# Reshaping a minibinder's interface with a HEAT repeat protein

The target is a HEAT repeat domain-containing protein from Stappiaceae.

Target sequence: MRMQLAQILRKWDGKDTAPLEHAYSSFATEPDFTVHLVELCEIEECERGATWLLKHYVAKSRSGLPEQLAARHAAFAPKLTDWEARLHFLQYFEHLQIPEHLEDPLRQMIDSGLTSENKFVRAWSHYALAVLAQRFPAHKSHAIETLERSDACETAGSVKVRIRKALEKLKV

Starting minibinder sequence: MSRRERLRRVAQAVLDEVGEREARNGPDGPFAEVKRALERFLRERYGGEPPVRRFLERSRGARSWEELQAAARAELEAVRAA

All structures and effects on binding described here are computed rather than measured, and reflect how a structure prediction model rates the interface.

## Binder helices 2 and 4

What happens with Arg36→Lys in binder helix 2 and Ala70→Glu in helix 4, where neither original residue keeps steady contact with the target?

Prediction: The variant scores about level with the starting design, which remains the reference, the best design so far and the basis for the next variant. Neither new side chain settles against the target, which probably explains the lack of change.

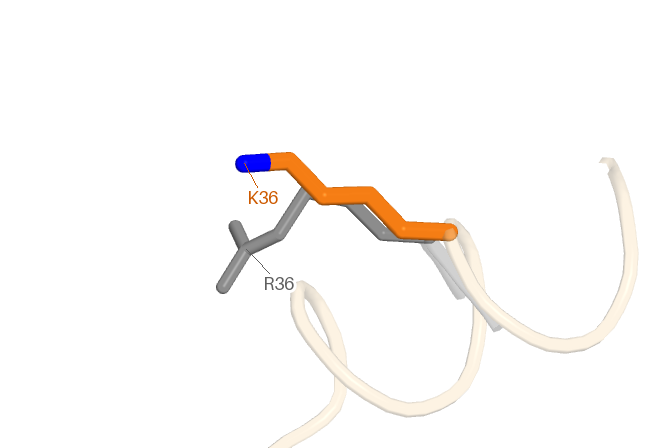
Arg36→Lys, with no target residue near enough to draw; close-ups show the old side chain in gray, the new one in orange and target residues in blue. Throughout, dashed lines are the polar contacts of just the one model drawn; some don't hold up in repeat predictions, and the text doesn't count them.

## The acidic side chains of helix 1

Binder Asp16 rests against target Val161 and forms a salt bridge with target Arg164. How does Asp16→Tyr fare?

Prediction: It scores below the reference and is set aside. Tyrosine still meets Val161, but the bridge to Arg164 disappears, as does one between binder Glu66 and target Lys119. In this setting, the ring seems not to make up for the lost charge pairs.

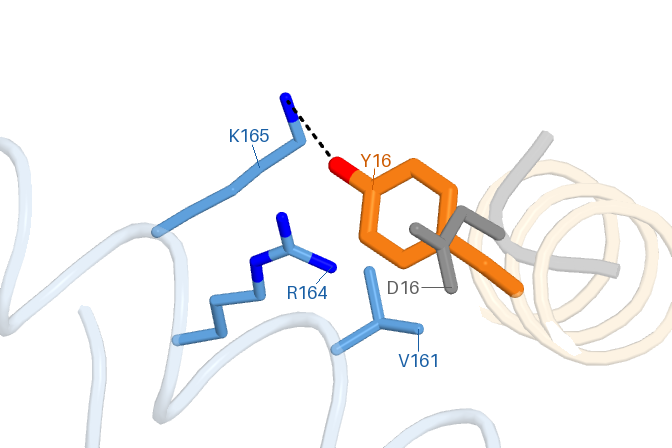
Asp16→Tyr beside target Val161, Arg164 and Lys165.

One helical turn along, binder Glu20 forms a salt bridge with target Arg162. What does Glu20→Ala do?

Prediction: The variant scores far below the reference and is dropped. It cannot be placed reliably on the target, so its contacts are unknown. A methyl group cannot pair with arginine, making the missing negative charge a likely cause.

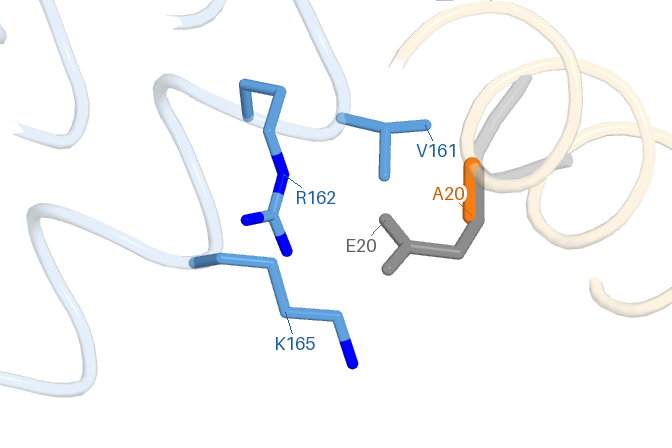
Glu20→Ala, overlaid on the reference pose, with target Val161, Arg162 and Lys165.

What if Glu20→Asn offers target Arg162 a neutral amide in place of the binder's acid?

Prediction: This also scores far below the reference, and Glu20 stays. Asn20 makes a hydrogen bond to Arg162, while binder Ala23 loses its contact with that arginine. A neutral hydrogen bond appears to be a poor substitute for the salt bridge.

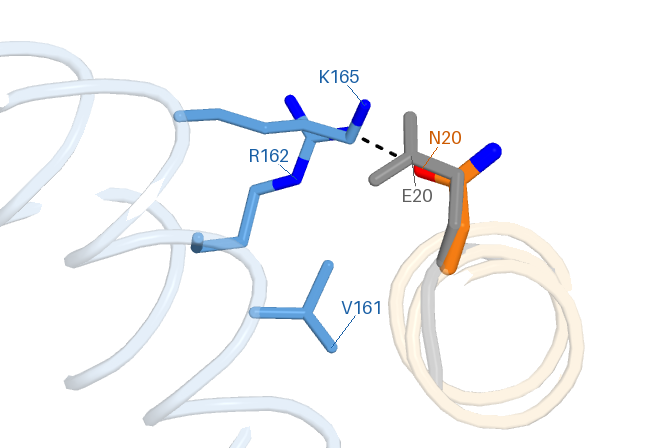
Glu20→Asn near target Val161, Arg162 and Lys165.

## Helix 4 and the target backbone

Binder Gln69 only grazes target Gly157 and Ser158. What comes of Gln69→Glu?

Prediction: The variant scores above the reference and takes its place, so Glu69 is carried forward. The glutamate accepts a hydrogen bond from the backbone of Gly157, where a target helix begins. Exposed backbone NH groups at the start of a helix suit a negative side chain, which may explain the gain.

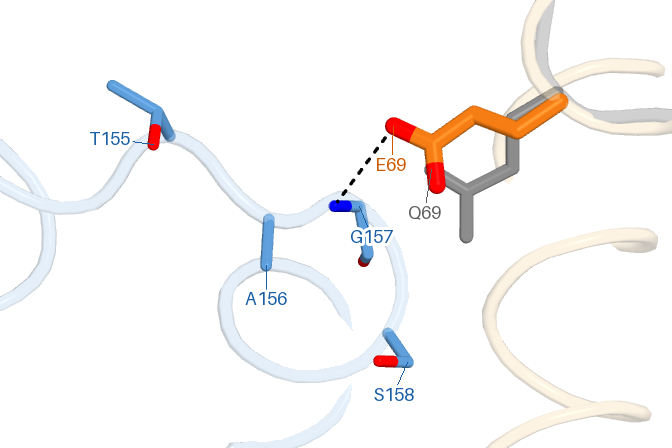
Gln69→Glu alongside target Thr155, Ala156, Gly157 and Ser158.

## Helix 1 and the adjoining loop

Binder Ala23 lies against target Arg162 and hydrogen-bonds through its backbone to target Trp124. Binder Arg24 leans on Trp124, near the like charge of Arg162. How do Ala23→Trp and Arg24→Glu perform together?

Prediction: The pair scores far below the reference and is not kept. No dependable bound arrangement emerges. Tryptophan may crowd the space alanine fills, or glutamate may give up the contact with Trp124, but this variant cannot separate the two effects.

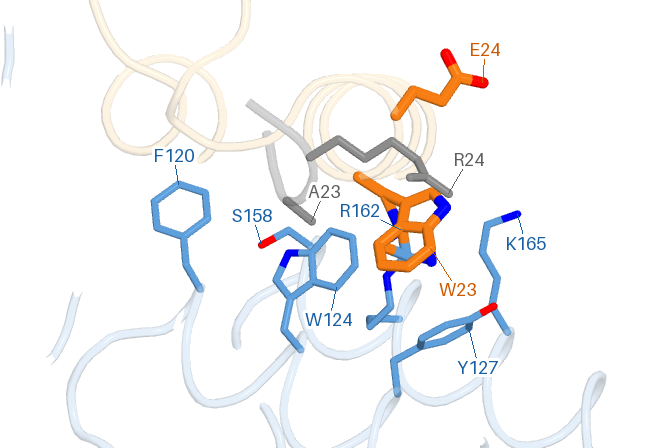
Ala23→Trp and Arg24→Glu among target Phe120, Trp124, Tyr127, Ser158, Arg162 and Lys165.

Binder Glu22 forms a salt bridge with target Lys119 and touches target Phe120 and Ser158. In the binder's loop, Pro27 nestles against target Trp83, Leu87 and Phe120. What follows from Glu22→Lys with Pro27→Ile?

Prediction: The result scores far below the reference, and both swaps are discarded. The binder's placement is uncertain. Lysine would face another positive charge at Lys119, while isoleucine would remove the ring that constrains the loop. Either or both could be responsible.

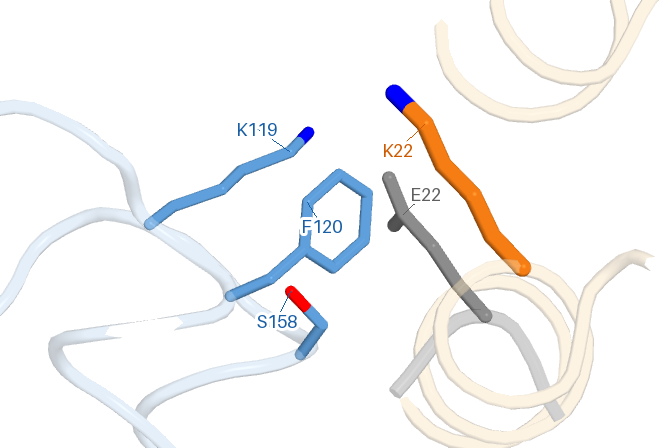
Glu22→Lys with target Lys119, Phe120 and Ser158.

Binder Glu20 pairs with target Arg162, while binder Asp28 only brushes target Lys15, Trp52 and His88. What is the effect of Glu20→Lys plus Asp28→Met?

Prediction: This combination scores far below the reference and goes no further. The model finds no convincing way to seat it. Reversing the charge opposite Arg162 is a plausible cause, although a contribution from methionine cannot be excluded.

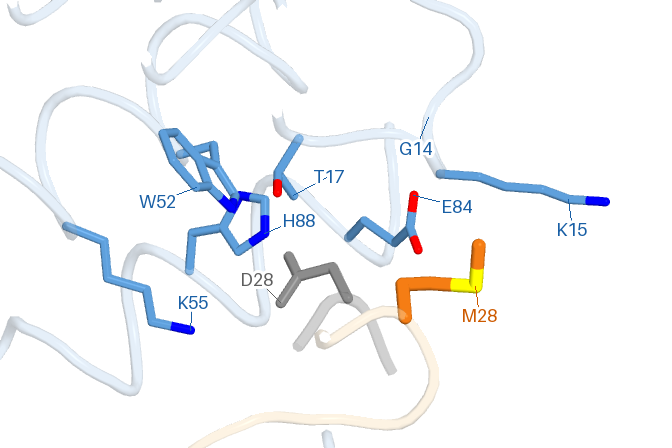
Asp28→Met, overlaid on the reference pose, with target residues including Lys15, Trp52, Glu84 and His88.

Gly26, in the binder's loop, makes only glancing contact with target Gln91 and Phe120. How does Gly26→Val compare?

Prediction: It scores far below the reference, so glycine stays. Val26 settles against Phe120, the backbone of binder Ala23 gains a hydrogen bond to Gln91, and binder Asp28 meets target Trp52. However, binder Pro27 loses Phe120. Glycine permits backbone angles that valine resists, so the new contacts may come at the price of a distorted loop.

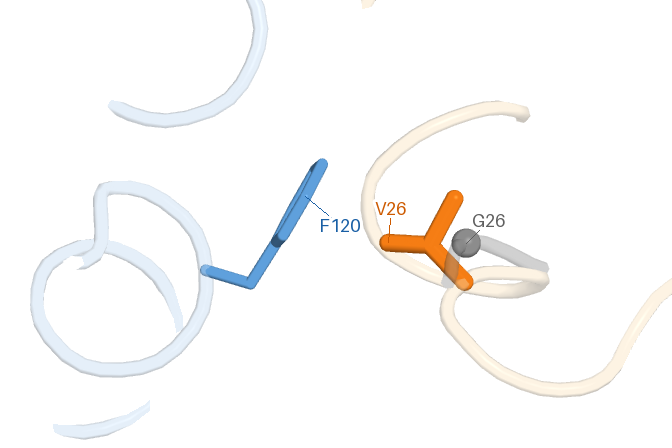
Gly26→Val next to target Phe120.

## Helix 1 opposite target Trp124, Val161 and Arg162

What happens when Glu20→Ile replaces the binder's salt-bridge partner for target Arg162 with a branched hydrophobic side chain?

Prediction: The variant scores far below the reference and is left behind. Ile20 contacts target Val161 and Lys165, but the bridge is gone and binder Arg24 comes away from target Trp124. Nonpolar contact apparently cannot replace the charge pair.

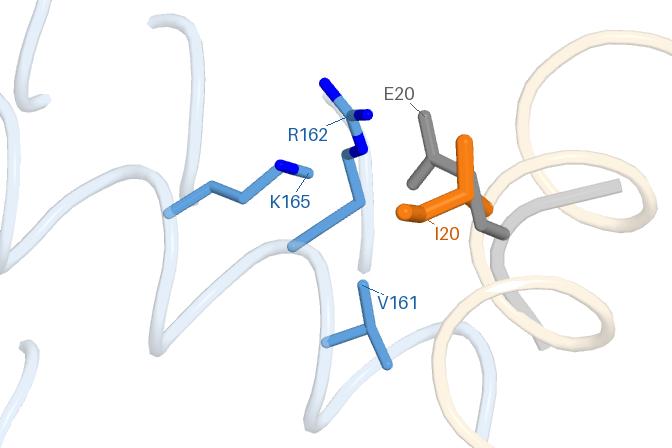
Glu20→Ile facing target Val161, Arg162 and Lys165.

Binder Ala23 touches target Arg162 and has a backbone hydrogen bond to target Trp124. What does Ala23→Met change?

Prediction: Methionine scores below the reference, and alanine is retained. The longer side chain reaches target Lys119, Phe120, Ala123, Ser158 and Arg162, but the hydrogen bond to Trp124 is lost. Its bulk may push the binder's backbone out of bonding position.

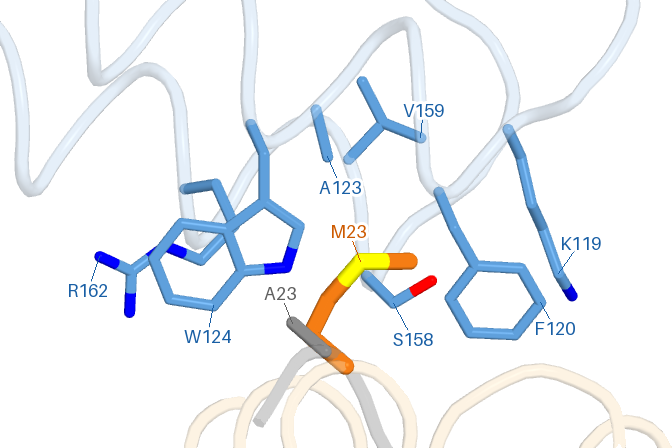
Ala23→Met amid target residues including Lys119, Phe120, Ala123, Trp124, Ser158 and Arg162.

How does the binder respond to Glu20→Gly, which removes the side chain that pairs with target Arg162?

Prediction: It scores far below the reference, which stands. Gly20 scarcely reaches target Val161. Binder Ala23 trades its contact with Arg162 for one with target Ser158, and binder Arg24 loses target Trp124. These shifts suggest that the acid also helps position the end of helix 1.

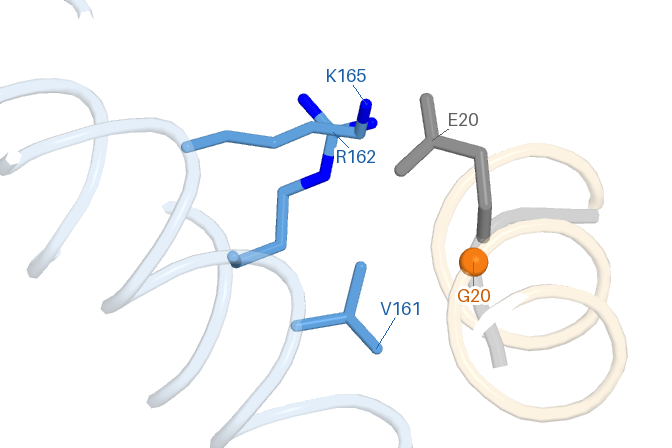
Glu20→Gly with target Val161, Arg162 and Lys165.

And Glu20→Arg, which puts a long basic side chain where the binder's acid meets target Arg162?

Prediction: Arginine scores far below the reference and is not adopted. The modelled complex is too uncertain to read contacts from. The swap probably turns attraction into repulsion, since target Arg162 and nearby Lys165 are both positive.

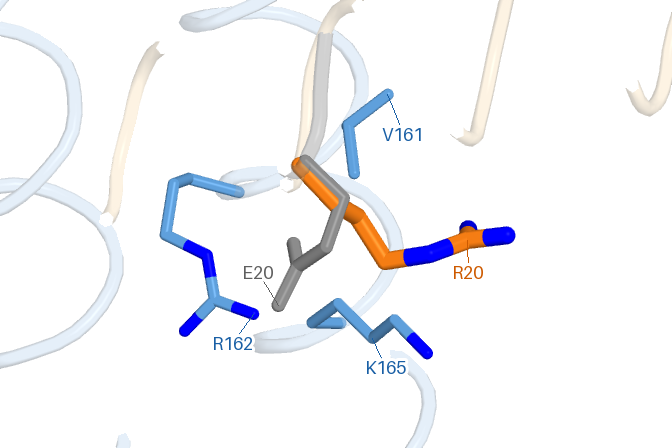
Glu20→Arg, overlaid on the reference pose, near target Val161, Arg162 and Lys165.

Binder Arg24 lies on target Trp124, close to the positive charge of target Arg162. What does Arg24→Trp bring?

Prediction: The swap scores far below the reference, so Arg24 remains. No trustworthy binding position is found, even though the like-charge pairing is removed. Perhaps flexible arginine fits against Trp124 in a way that a rigid ring system cannot, but there are no contacts to confirm this.

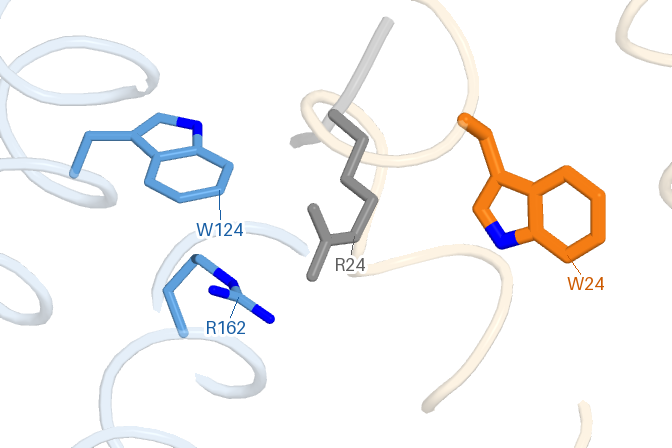
Arg24→Trp, overlaid on the reference pose, beside target Trp124 and Arg162.

## Charged contacts along helix 1 and the loop

Binder Asp16 touches target Val161 and pairs with target Arg164. Binder Glu22 pairs with target Lys119 and lies against target Phe120 and Ser158. What results from combining Asp16→Tyr and Glu22→Asp?

Prediction: Together they score above the reference, and both enter the new reference. Tyr16 rests on Val161 and Arg164 and hydrogen-bonds to target Lys165. Asp22 keeps the Lys119 bridge and the Ser158 contact but leaves Phe120, while binder Ala23 gains contact with Ser158.

Tyr16 alone scores below the starting design, which lacks Glu69, so its value may depend on its surroundings. The shorter acid might let helix 1 sit differently, but Asp22 is never tested alone and neither swap can claim the credit.

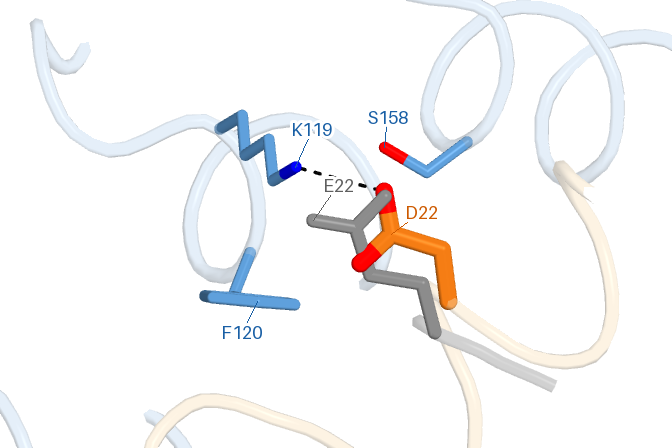
Glu22→Asp beside target Lys119, Phe120 and Ser158.

In this reference, binder Glu20 touches target Val161 and Lys165 as well as bridging to target Arg162. How does Glu20→Asp fare?

Prediction: Aspartate scores above the reference, and this variant becomes the new one. Asp20 preserves the salt bridge and the Val161 contact while letting go of Lys165. No added contact explains the gain, though a shorter acid may sacrifice less freedom of movement in forming the same charge pair.

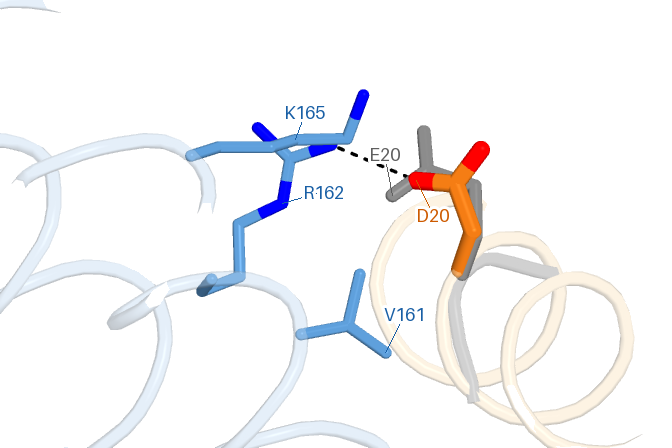
Glu20→Asp opposite target Val161, Arg162 and Lys165.

Asp28 in the binder's loop sits near another negative side chain, target Glu84. What is the outcome of Asp28→Pro?

Prediction: The variant scores far below the reference, and Asp28 is kept. Pro28 contacts target Trp12, Lys15, Thr17 and Trp52, and the like-charge pairing is gone, so the contacts do not explain the drop. A second proline directly after binder Pro27 may force an unfavorable loop shape.

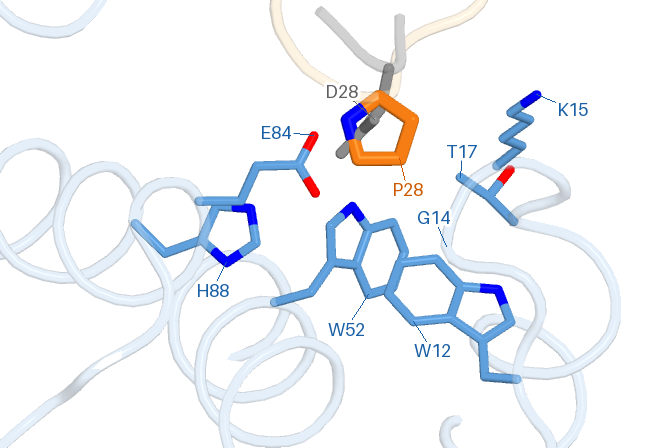
Asp28→Pro with target residues including Trp12, Lys15, Thr17, Trp52 and Glu84.

## The whole interface

The best design overall carries Asp16→Tyr, Glu20→Asp, Glu22→Asp and Gln69→Glu. It scores far above the starting design, and its interface is predicted with confidence.

Final sequence: MSRRERLRRVAQAVLYEVGDRDARNGPDGPFAEVKRALERFLRERYGGEPPVRRFLERSRGARSWEELEAAARAELEAVRAA

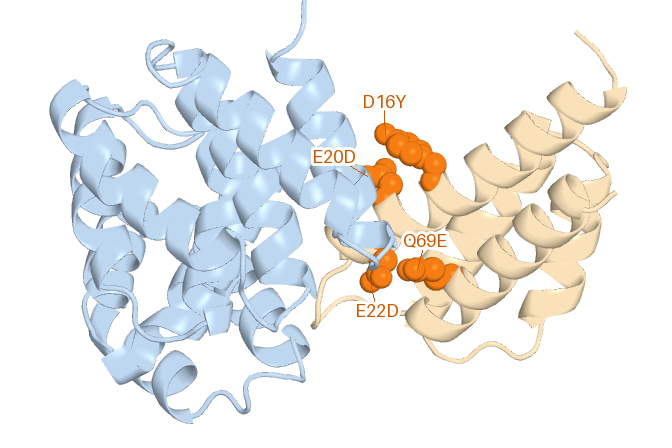
The final complex, with the target in pale blue, the binder in pale orange and the side chains that differ from the start as orange spheres.

The predictions favor a binder that meets the target's basic residues with acids. The clearest case is binder position 20, opposite target Arg162, where aspartate scores above glutamate and every neutral or positive replacement tried scores far below. Binder Asp22 and Glu66 both pair with target Lys119. Binder Tyr16, against target Val161 and Lys165, is favored only as tested alongside Asp22 and Glu69.

On helix 4, the predictions prefer glutamate to glutamine at binder position 69, where it hydrogen-bonds to the backbone of target Gly157. Binder Arg73 bonds to the backbone of target Thr155, although no variant tests its importance.

Around the target's aromatic residues, the favored binder keeps a small Ala23 with its backbone bonded to target Trp124, and Arg24 lying on the same ring. It also keeps the Gly26–Pro27–Asp28 loop, which sets the proline against target Trp83, Leu87 and Phe120.

The predictions argue against losing the acid at binder position 20, adding bulk at 23, 24 or 26, and placing proline at 28. A positive charge at 22 also looks unfavorable, though it appears only in a double swap. Extra hydrophobic contact does not improve predicted binding in the variants where it costs the Arg162 salt bridge, the Trp124 hydrogen bond or the loop's original fit.